The target is a CBS domain-containing protein from Bacillales.

Target sequence: MNIAFFLLPKDEVKYLDPESTVRQALEKMKHHRFTSVPLVDDKGKYAGTLTEGDVLWALEKNLEHADYDHVLQTRLTDIKQRVRYKPVSITAQMEEMIEVITDQNFVPVIDDGKHFIGIIRRRDIIDYFAKKVERENVQY

Starting minibinder: GISREEARALLEKVERQLRELRASGLTGSDLAQIVLAIQERIIAQIRVLLNGEGPEDDQLKNMTDEDLQADIEFKAGNLAKIQAAFAKAVA

This is the structural model for those sequences.
Amino acid sequence: MNIAFFLLPKDEVKYLDPESTVRQALEKMKHHRFTSVPLVDDKGKYAGTLTEGDVLWALEKNLEHADYDHVLQTRLTDIKQRVRYKPVSITAQMEEMIEVITDQNFVPVIDDGKHFIGIIRRRDIIDYFAKKVERENVQY
Amino acid sequence: GISREEARALLEKVERQLRELRASGLTGSDLAQIVLAIQERIIAQIRVLLNGEGPEDDQLKNMTDEDLQADIEFKAGNLAKIQAAFAKAVA
Repeated sequence: MNIAFFLLPKDEVKYLDPESTVRQALEKMKHHRFTSVPLVDDKGKYAGTLTEGDVLWALEKNLEHADYDHVLQTRLTDIKQRVRYKPVSITAQMEEMIEVITDQNFVPVIDDGKHFIGIIRRRDIIDYFAKKVERENVQY
Repeated sequence: GISREEARALLEKVERQLRELRASGLTGSDLAQIVLAIQERIIAQIRVLLNGEGPEDDQLKNMTDEDLQADIEFKAGNLAKIQAAFAKAVA
């Protein structure tokens, strides 16, 4: 089975440019009720994943050095991503994708040029195989 | 998994943090409004743990209870430190 079967494609995914500000990220996360958002640059390349936790950690670390308005103007490229989301190639085998999804709630999908193609969600994998097991049990 | 008692304790902690921020007088700043919004999201996330209702992130949909608890605890910890810094700045 090709991993593209599970792909949520880029045009259905909300993402941010890493040159966006912390303020813009928090507003998008609030508006769409996200706890995380993929970063995709203006060349379409995957630049990691930002979480609300990453932003709060950055705000906390800057309590002594700058006013909070300065932190809100910080570019996302300057925010430490505390959780690494390992991407897979769109050409990856199912076994490679399953190994990654075991440890991540979703997997960024890229091409050979590191362009962001979309994501694969752990729930969609779990739901597919749960239905497949149910069908096999019924065939007795 | 998280026990129902653990989730209720976490909810009480975060609700107290929210009340303290609202009482601090800092609620009008852009940062305070962002902190309030994140606290309200944490409360909604805890209610998912308690009640099993609603997606907490439609785009990603697949956060386990364990992942959700870890995210909640991390964010609540950071917010407590930010709130303490707010309180010190007012004093």

Nothing here was measured in the lab; all structures and binding outcomes are computational predictions.

## Mutant 1: K75L

Relative to the starting design, the first incumbent, K75L greatly weakened the predicted association. K75, on binder helix 3, had formed a salt bridge with target E52 while lying against target L56. Leucine offers hydrocarbon but no charge, so it probably left E52 short of a partner. The mutant could not be placed reliably on the target, and lysine stayed.

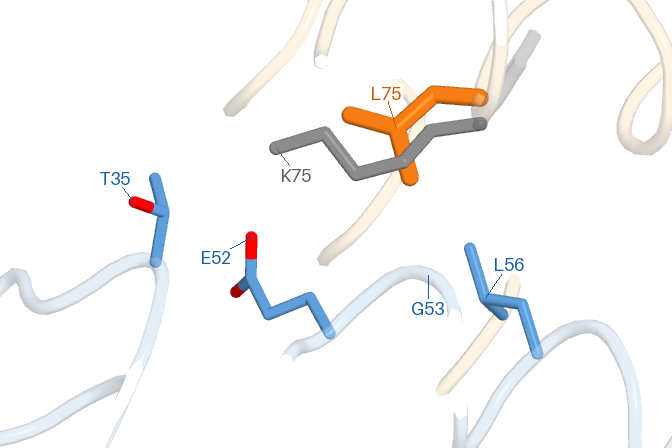
K75L laid onto the earlier design's pose, with the old side chain in gray, the new one in orange and target T35, E52, G53 and L56 in blue. Dashes in these pictures mark polar contacts in a single prediction; the discussion ignores those that don't recur across predictions.

## Mutant 2: R41M

Predicted binding after R41M was worse than the incumbent's. R41, on binder helix 2, had formed a salt bridge with target E52 and hydrogen bonds to the backbone of target M29, R33 and F34. Methionine is long and flexible but cannot replace those polar interactions, which likely explains the loss. Its own contacts were uncertain because no dependable binding mode emerged.

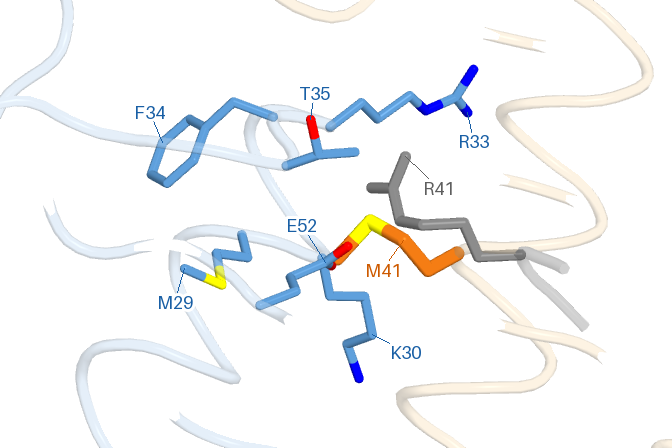
R41M beside target M29, R33, F34 and E52.

## Mutant 3: D67P

With D67P applied, modelled binding was sharply reduced. D67, on binder helix 3, had made a salt bridge with target R122. Proline removes that charge and also lacks the backbone NH used in helical hydrogen bonding. Either could have mattered, and with the mutant's placement uncertain, the two could not be separated.

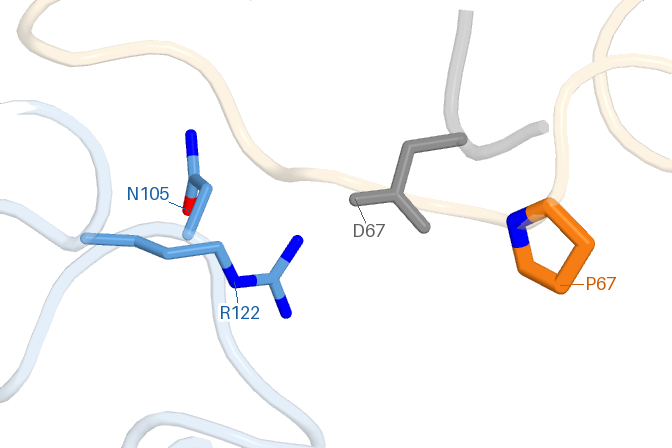
D67P with target N105 and R122.

## Mutant 4: R41Q

Given R41Q, the binder was expected to bind worse than the incumbent, and again its position on the target was unclear. Glutamine can donate hydrogen bonds, but it is shorter than arginine and neutral. Together with R41M, this suggested that the site needs arginine's combination of reach, donors and charge to engage both the target backbone and target E52.

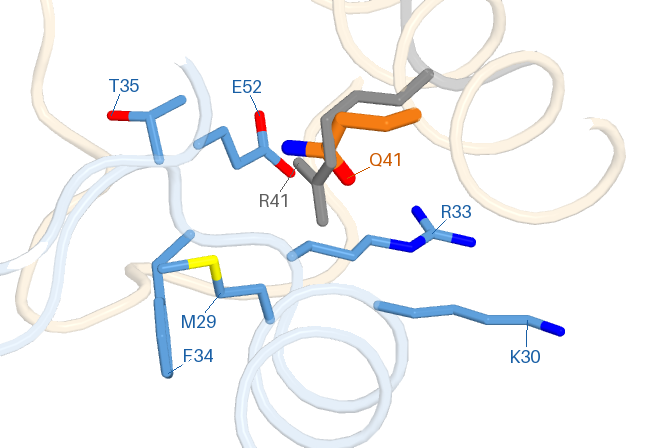
R41Q beside target M29, R33, F34 and E52.

## Mutant 5: N78M

Predicted binding by the N78M mutant surpassed the incumbent's. On binder helix 3, N78 had touched only target L56, whereas methionine also reached target W57 and E60. A longer, nonpolar side chain plausibly suited this leucine and tryptophan surface better than a small amide did. In the binder's loop, Q59 also left target V13 and K14 and formed hydrogen bonds with target T35 and S36. N78M was carried forward.

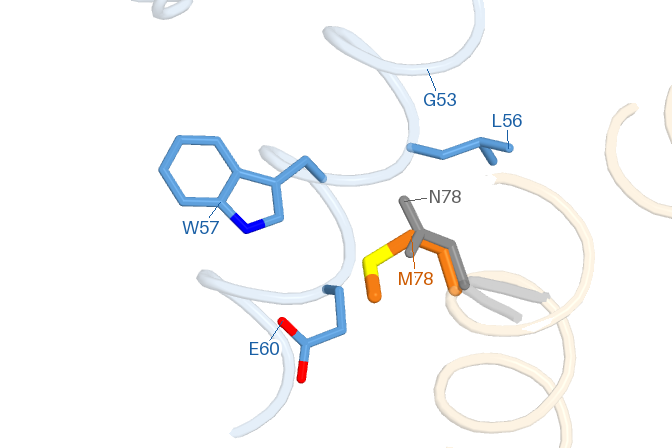
N78M with target G53, L56, W57 and E60.

## Mutant 6: I38V

For I38V, the computed result was parity with the incumbent. I38, on binder helix 2, had rested against target L56, while the shorter valine only grazed target E52 and L56. The missing carbon apparently contributed little, but there was no gain, so isoleucine stayed.

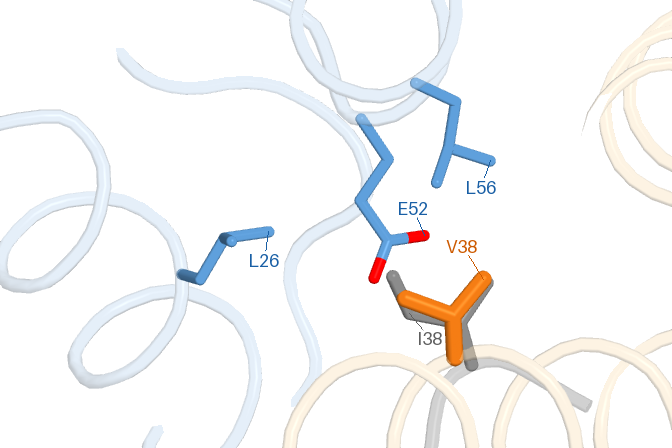
I38V near target L26, E52 and L56.

## Mutant 7: A89L

Relative to the incumbent, A89L did not appreciably alter the predicted association. A89, near the end of binder helix 3, had no persistent target contact, and leucine reached target Y68. That contact may have been too peripheral to matter, and the substitution was not kept.

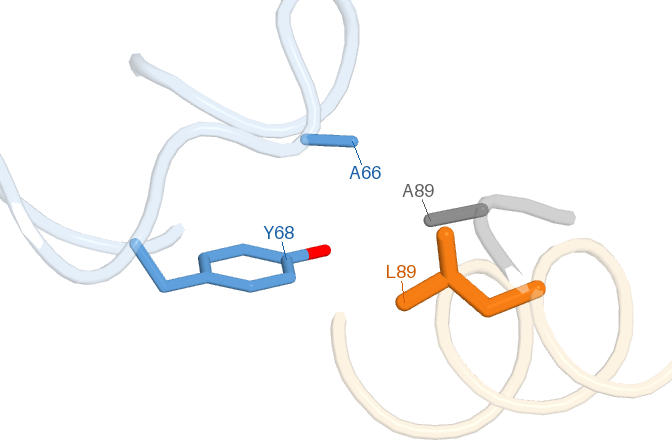
A89L near target A66 and Y68.

## Mutant 8: A37W

Predicted binding after A37W was far better than the incumbent's. On binder helix 2, alanine had touched only target K30. Tryptophan kept that contact and extended to target L26, E52 and L56, so its broad ring probably filled space left empty between the leucines and the hydrocarbon parts of the charged side chains.

Nearby contacts shifted too: binder I34 traded target L26 for target L59, which binder L31 no longer touched. The new incumbent carried A37W/N78M.

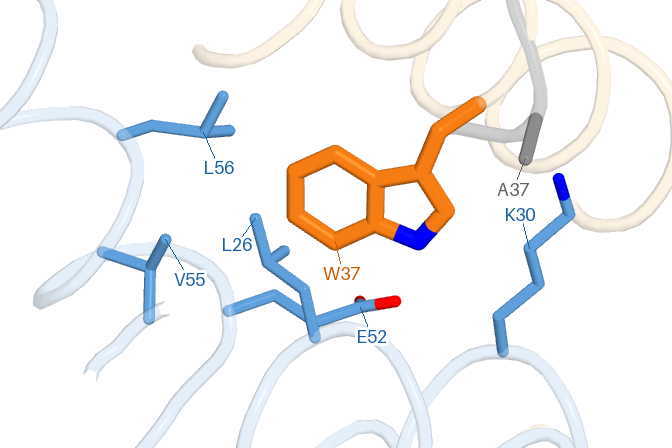
A37W among target L26, K30, E52, V55 and L56.

## Mutant 9: D30E

With D30E applied, modelled binding was maintained. At this position on binder helix 2, both acids formed a salt bridge with target R23, touched target L72 and sat near the like charge of target D69. The extra methylene seemingly left that balance of attraction and repulsion intact, and aspartate stayed.

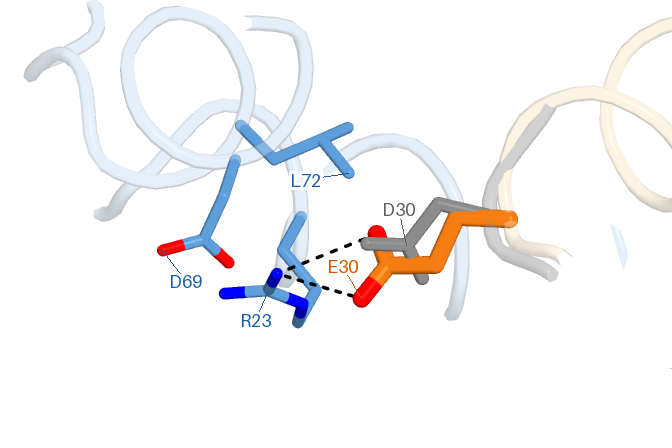
D30E with target R23, D69 and L72.

## Mutant 10: G77R

Given G77R, the binder was expected to bind no differently from the incumbent. Neither glycine nor arginine made lasting contact with the target from this spot on binder helix 3, so the added charge apparently found no partner. Glycine was retained.

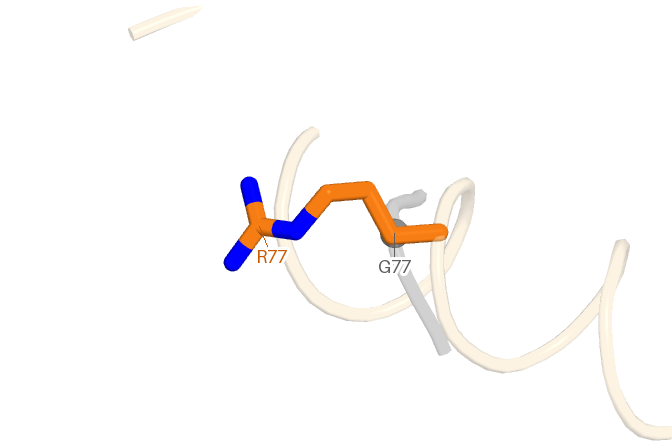
G77R, with no target residue close enough to be drawn.

## Mutant 11: D58Q

Predicted binding by the D58Q mutant resembled the incumbent's. D58, in the binder's loop, had lain against target R33. Glutamine gave up that contact, and binder P55 also lost touch with R33. These loop contacts seemed dispensable, though the incumbent stood.

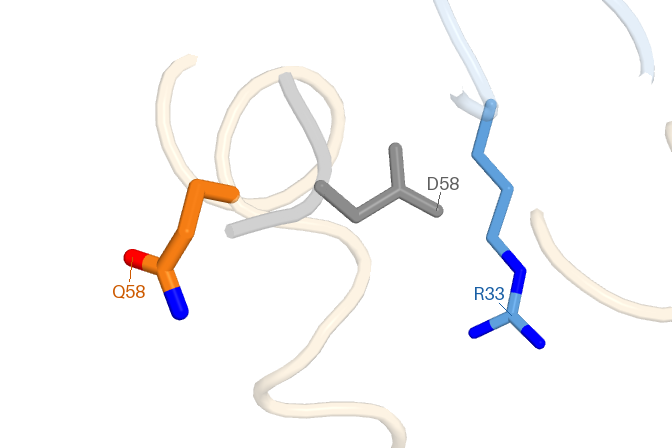
D58Q near target R33.

## Mutant 12: Q59E

For Q59E, the computed result was a loss relative to the incumbent. In the binder's loop, both side chains lay against target F34 and hydrogen-bonded to the backbone and side chains of target T35 and S36, so the contacts did not explain the drop. One possibility is that a charged carboxylate costs more to pull out of water than a neutral amide, with no salt bridge here to repay it.

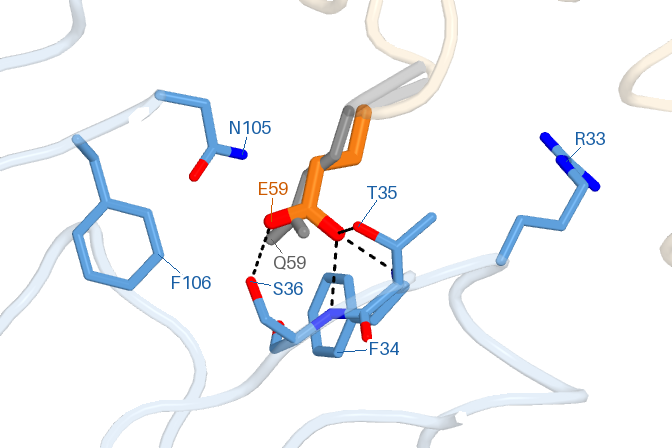
Q59E with target F34, T35, S36 and their neighbours.

## Mutant 13: I82F

Relative to the incumbent, I82F strengthened the predicted association. I82, on binder helix 3, was by then touching only target L63, whereas phenylalanine spanned target L59, E60 and L63. The larger ring likely covered this leucine-rich patch more fully. Binder W37 also picked up target V55, and binder M78 regained contact with target L56. The incumbent became A37W/N78M/I82F.

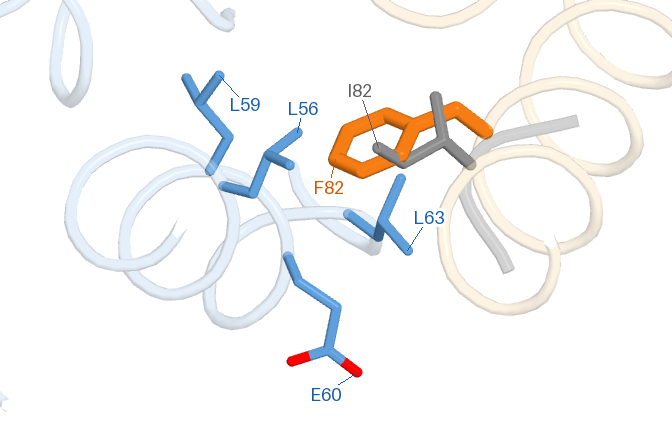
I82F with target L56, L59, E60 and L63.

## Mutant 14: I34W

Predicted binding after I34W was on par with the incumbent's. On binder helix 2, isoleucine had contacted target L59, and tryptophan added target L26, Y68 and L72. However, binder D30 lost target L72, binder L31 lost target Y68, and binder Q33 lost its hydrogen bond to target K30. The gains and losses may have cancelled, and isoleucine stayed.

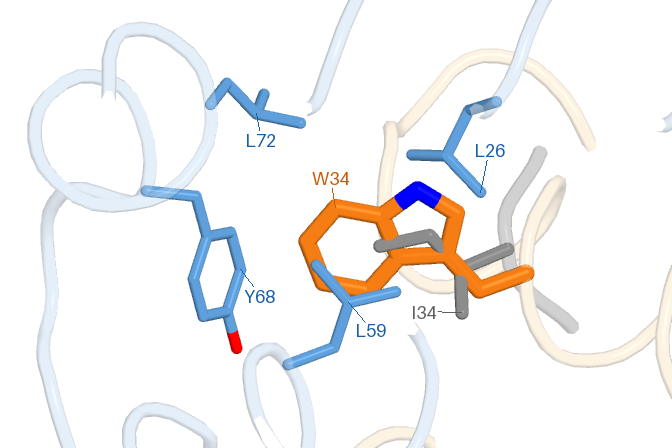
I34W among target L26, L59, Y68 and L72.

## Mutant 15: F82V

With F82V applied, modelled binding was reduced. Valine kept the contact with target L63 but no longer reached target L59 or E60. Both of the smaller, branched residues seen at binder position 82 thus trailed phenylalanine, supporting the idea that coverage mattered there.

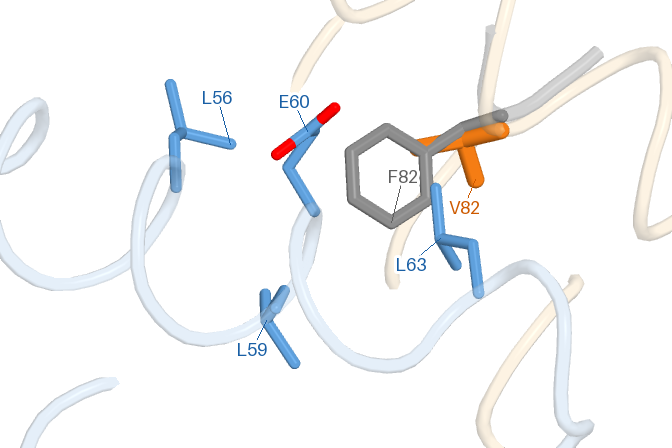
F82V with target L56, L59, E60 and L63.

## Mutant 16: E40G

Given E40G, the binder was expected to bind about as well as the incumbent. E40, on binder helix 2, had only brushed target K30, and glycine made no lasting contact, so there was probably little to lose. Elsewhere, binder I34 reached target Y68 and binder P55 reached target R33, without net benefit. Glutamate was retained.

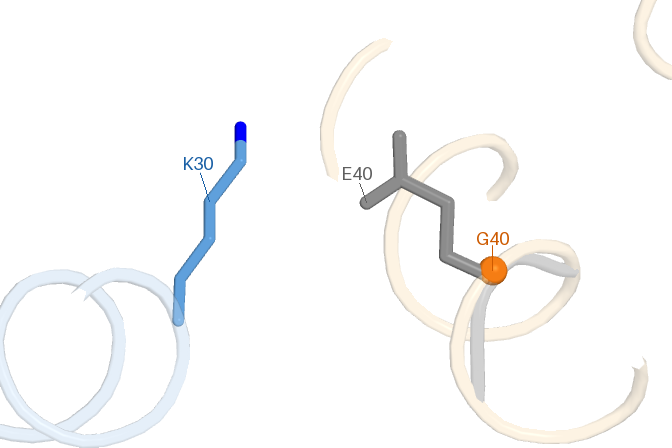
E40G near target K30.

## Mutant 17: L31V

Predicted binding by the L31V mutant resembled the incumbent's. Both residues met target Y68 from binder helix 2, and with valine present, binder I34 and F82 also touched that tyrosine. A smaller hydrophobic residue appeared sufficient but no better, so leucine stayed.

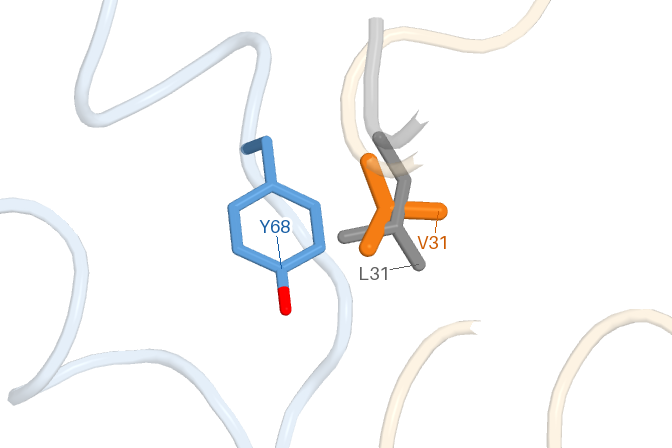
L31V beside target Y68.

## Mutant 18: A85V

For A85V, the computed result was parity with the incumbent. On binder helix 3, alanine had skimmed target L63 and Y68, while valine sat more firmly against L63. As with A89L, extra bulk toward the end of this helix seemed to add little, and it was not kept.

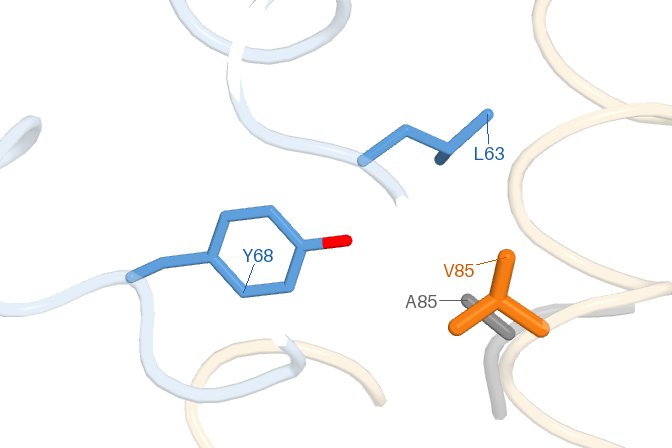
A85V near target L63 and Y68.

## Mutant 19: I42L

Relative to the incumbent, I42L left the predicted association essentially unchanged. Neither isomer consistently touched the target from this position on binder helix 2, which probably explains why the swap made no difference. Isoleucine stayed.

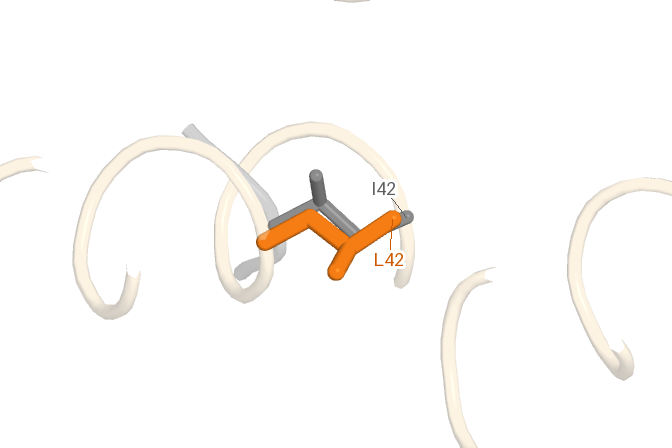
I42L, with no target residue near enough to be shown.

## The best design and what the target wants

The best design overall carried A37W/N78M/I82F. It had a confidently modelled interface and was predicted to bind far better than the start.

Final sequence: GISREEARALLEKVERQLRELRASGLTGSDLAQIVLWIQERIIAQIRVLLNGEGPEDDQLKNMTDEDLQADIEFKAGMLAKFQAAFAKAVA

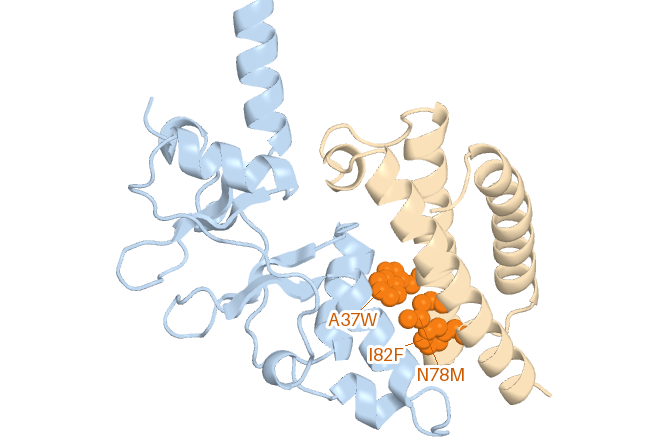
The final complex, with the target in pale blue, the binder in pale orange and the A37W/N78M/I82F side chains as orange spheres.

The predictions favored large nonpolar side chains where the binder faced the target's leucine-rich, largely helical surface. That meant tryptophan at binder position 37 against target L26, K30, V55 and L56, methionine at 78 against target L56 and W57, and phenylalanine at 82 across target L59, E60 and L63.

They also favored keeping the polar contacts beside that surface. Binder R41 and K75 supplied long, positive side chains for target E52, with R41 also bonding to the target backbone, and binder Q59 supplied a neutral amide for target T35 and S36. The changes to avoid were uncharged replacements at binder positions 41 and 75, glutamate at 59, proline at 67 and a small branched residue at 82.

Elsewhere on the binder, the predictions tolerated valine at 31 and 38 and gave no reward for more bulk at 34, 85 or 89. Added size was favored at 37, 78 and 82, with the charged contacts to target E52 left in place.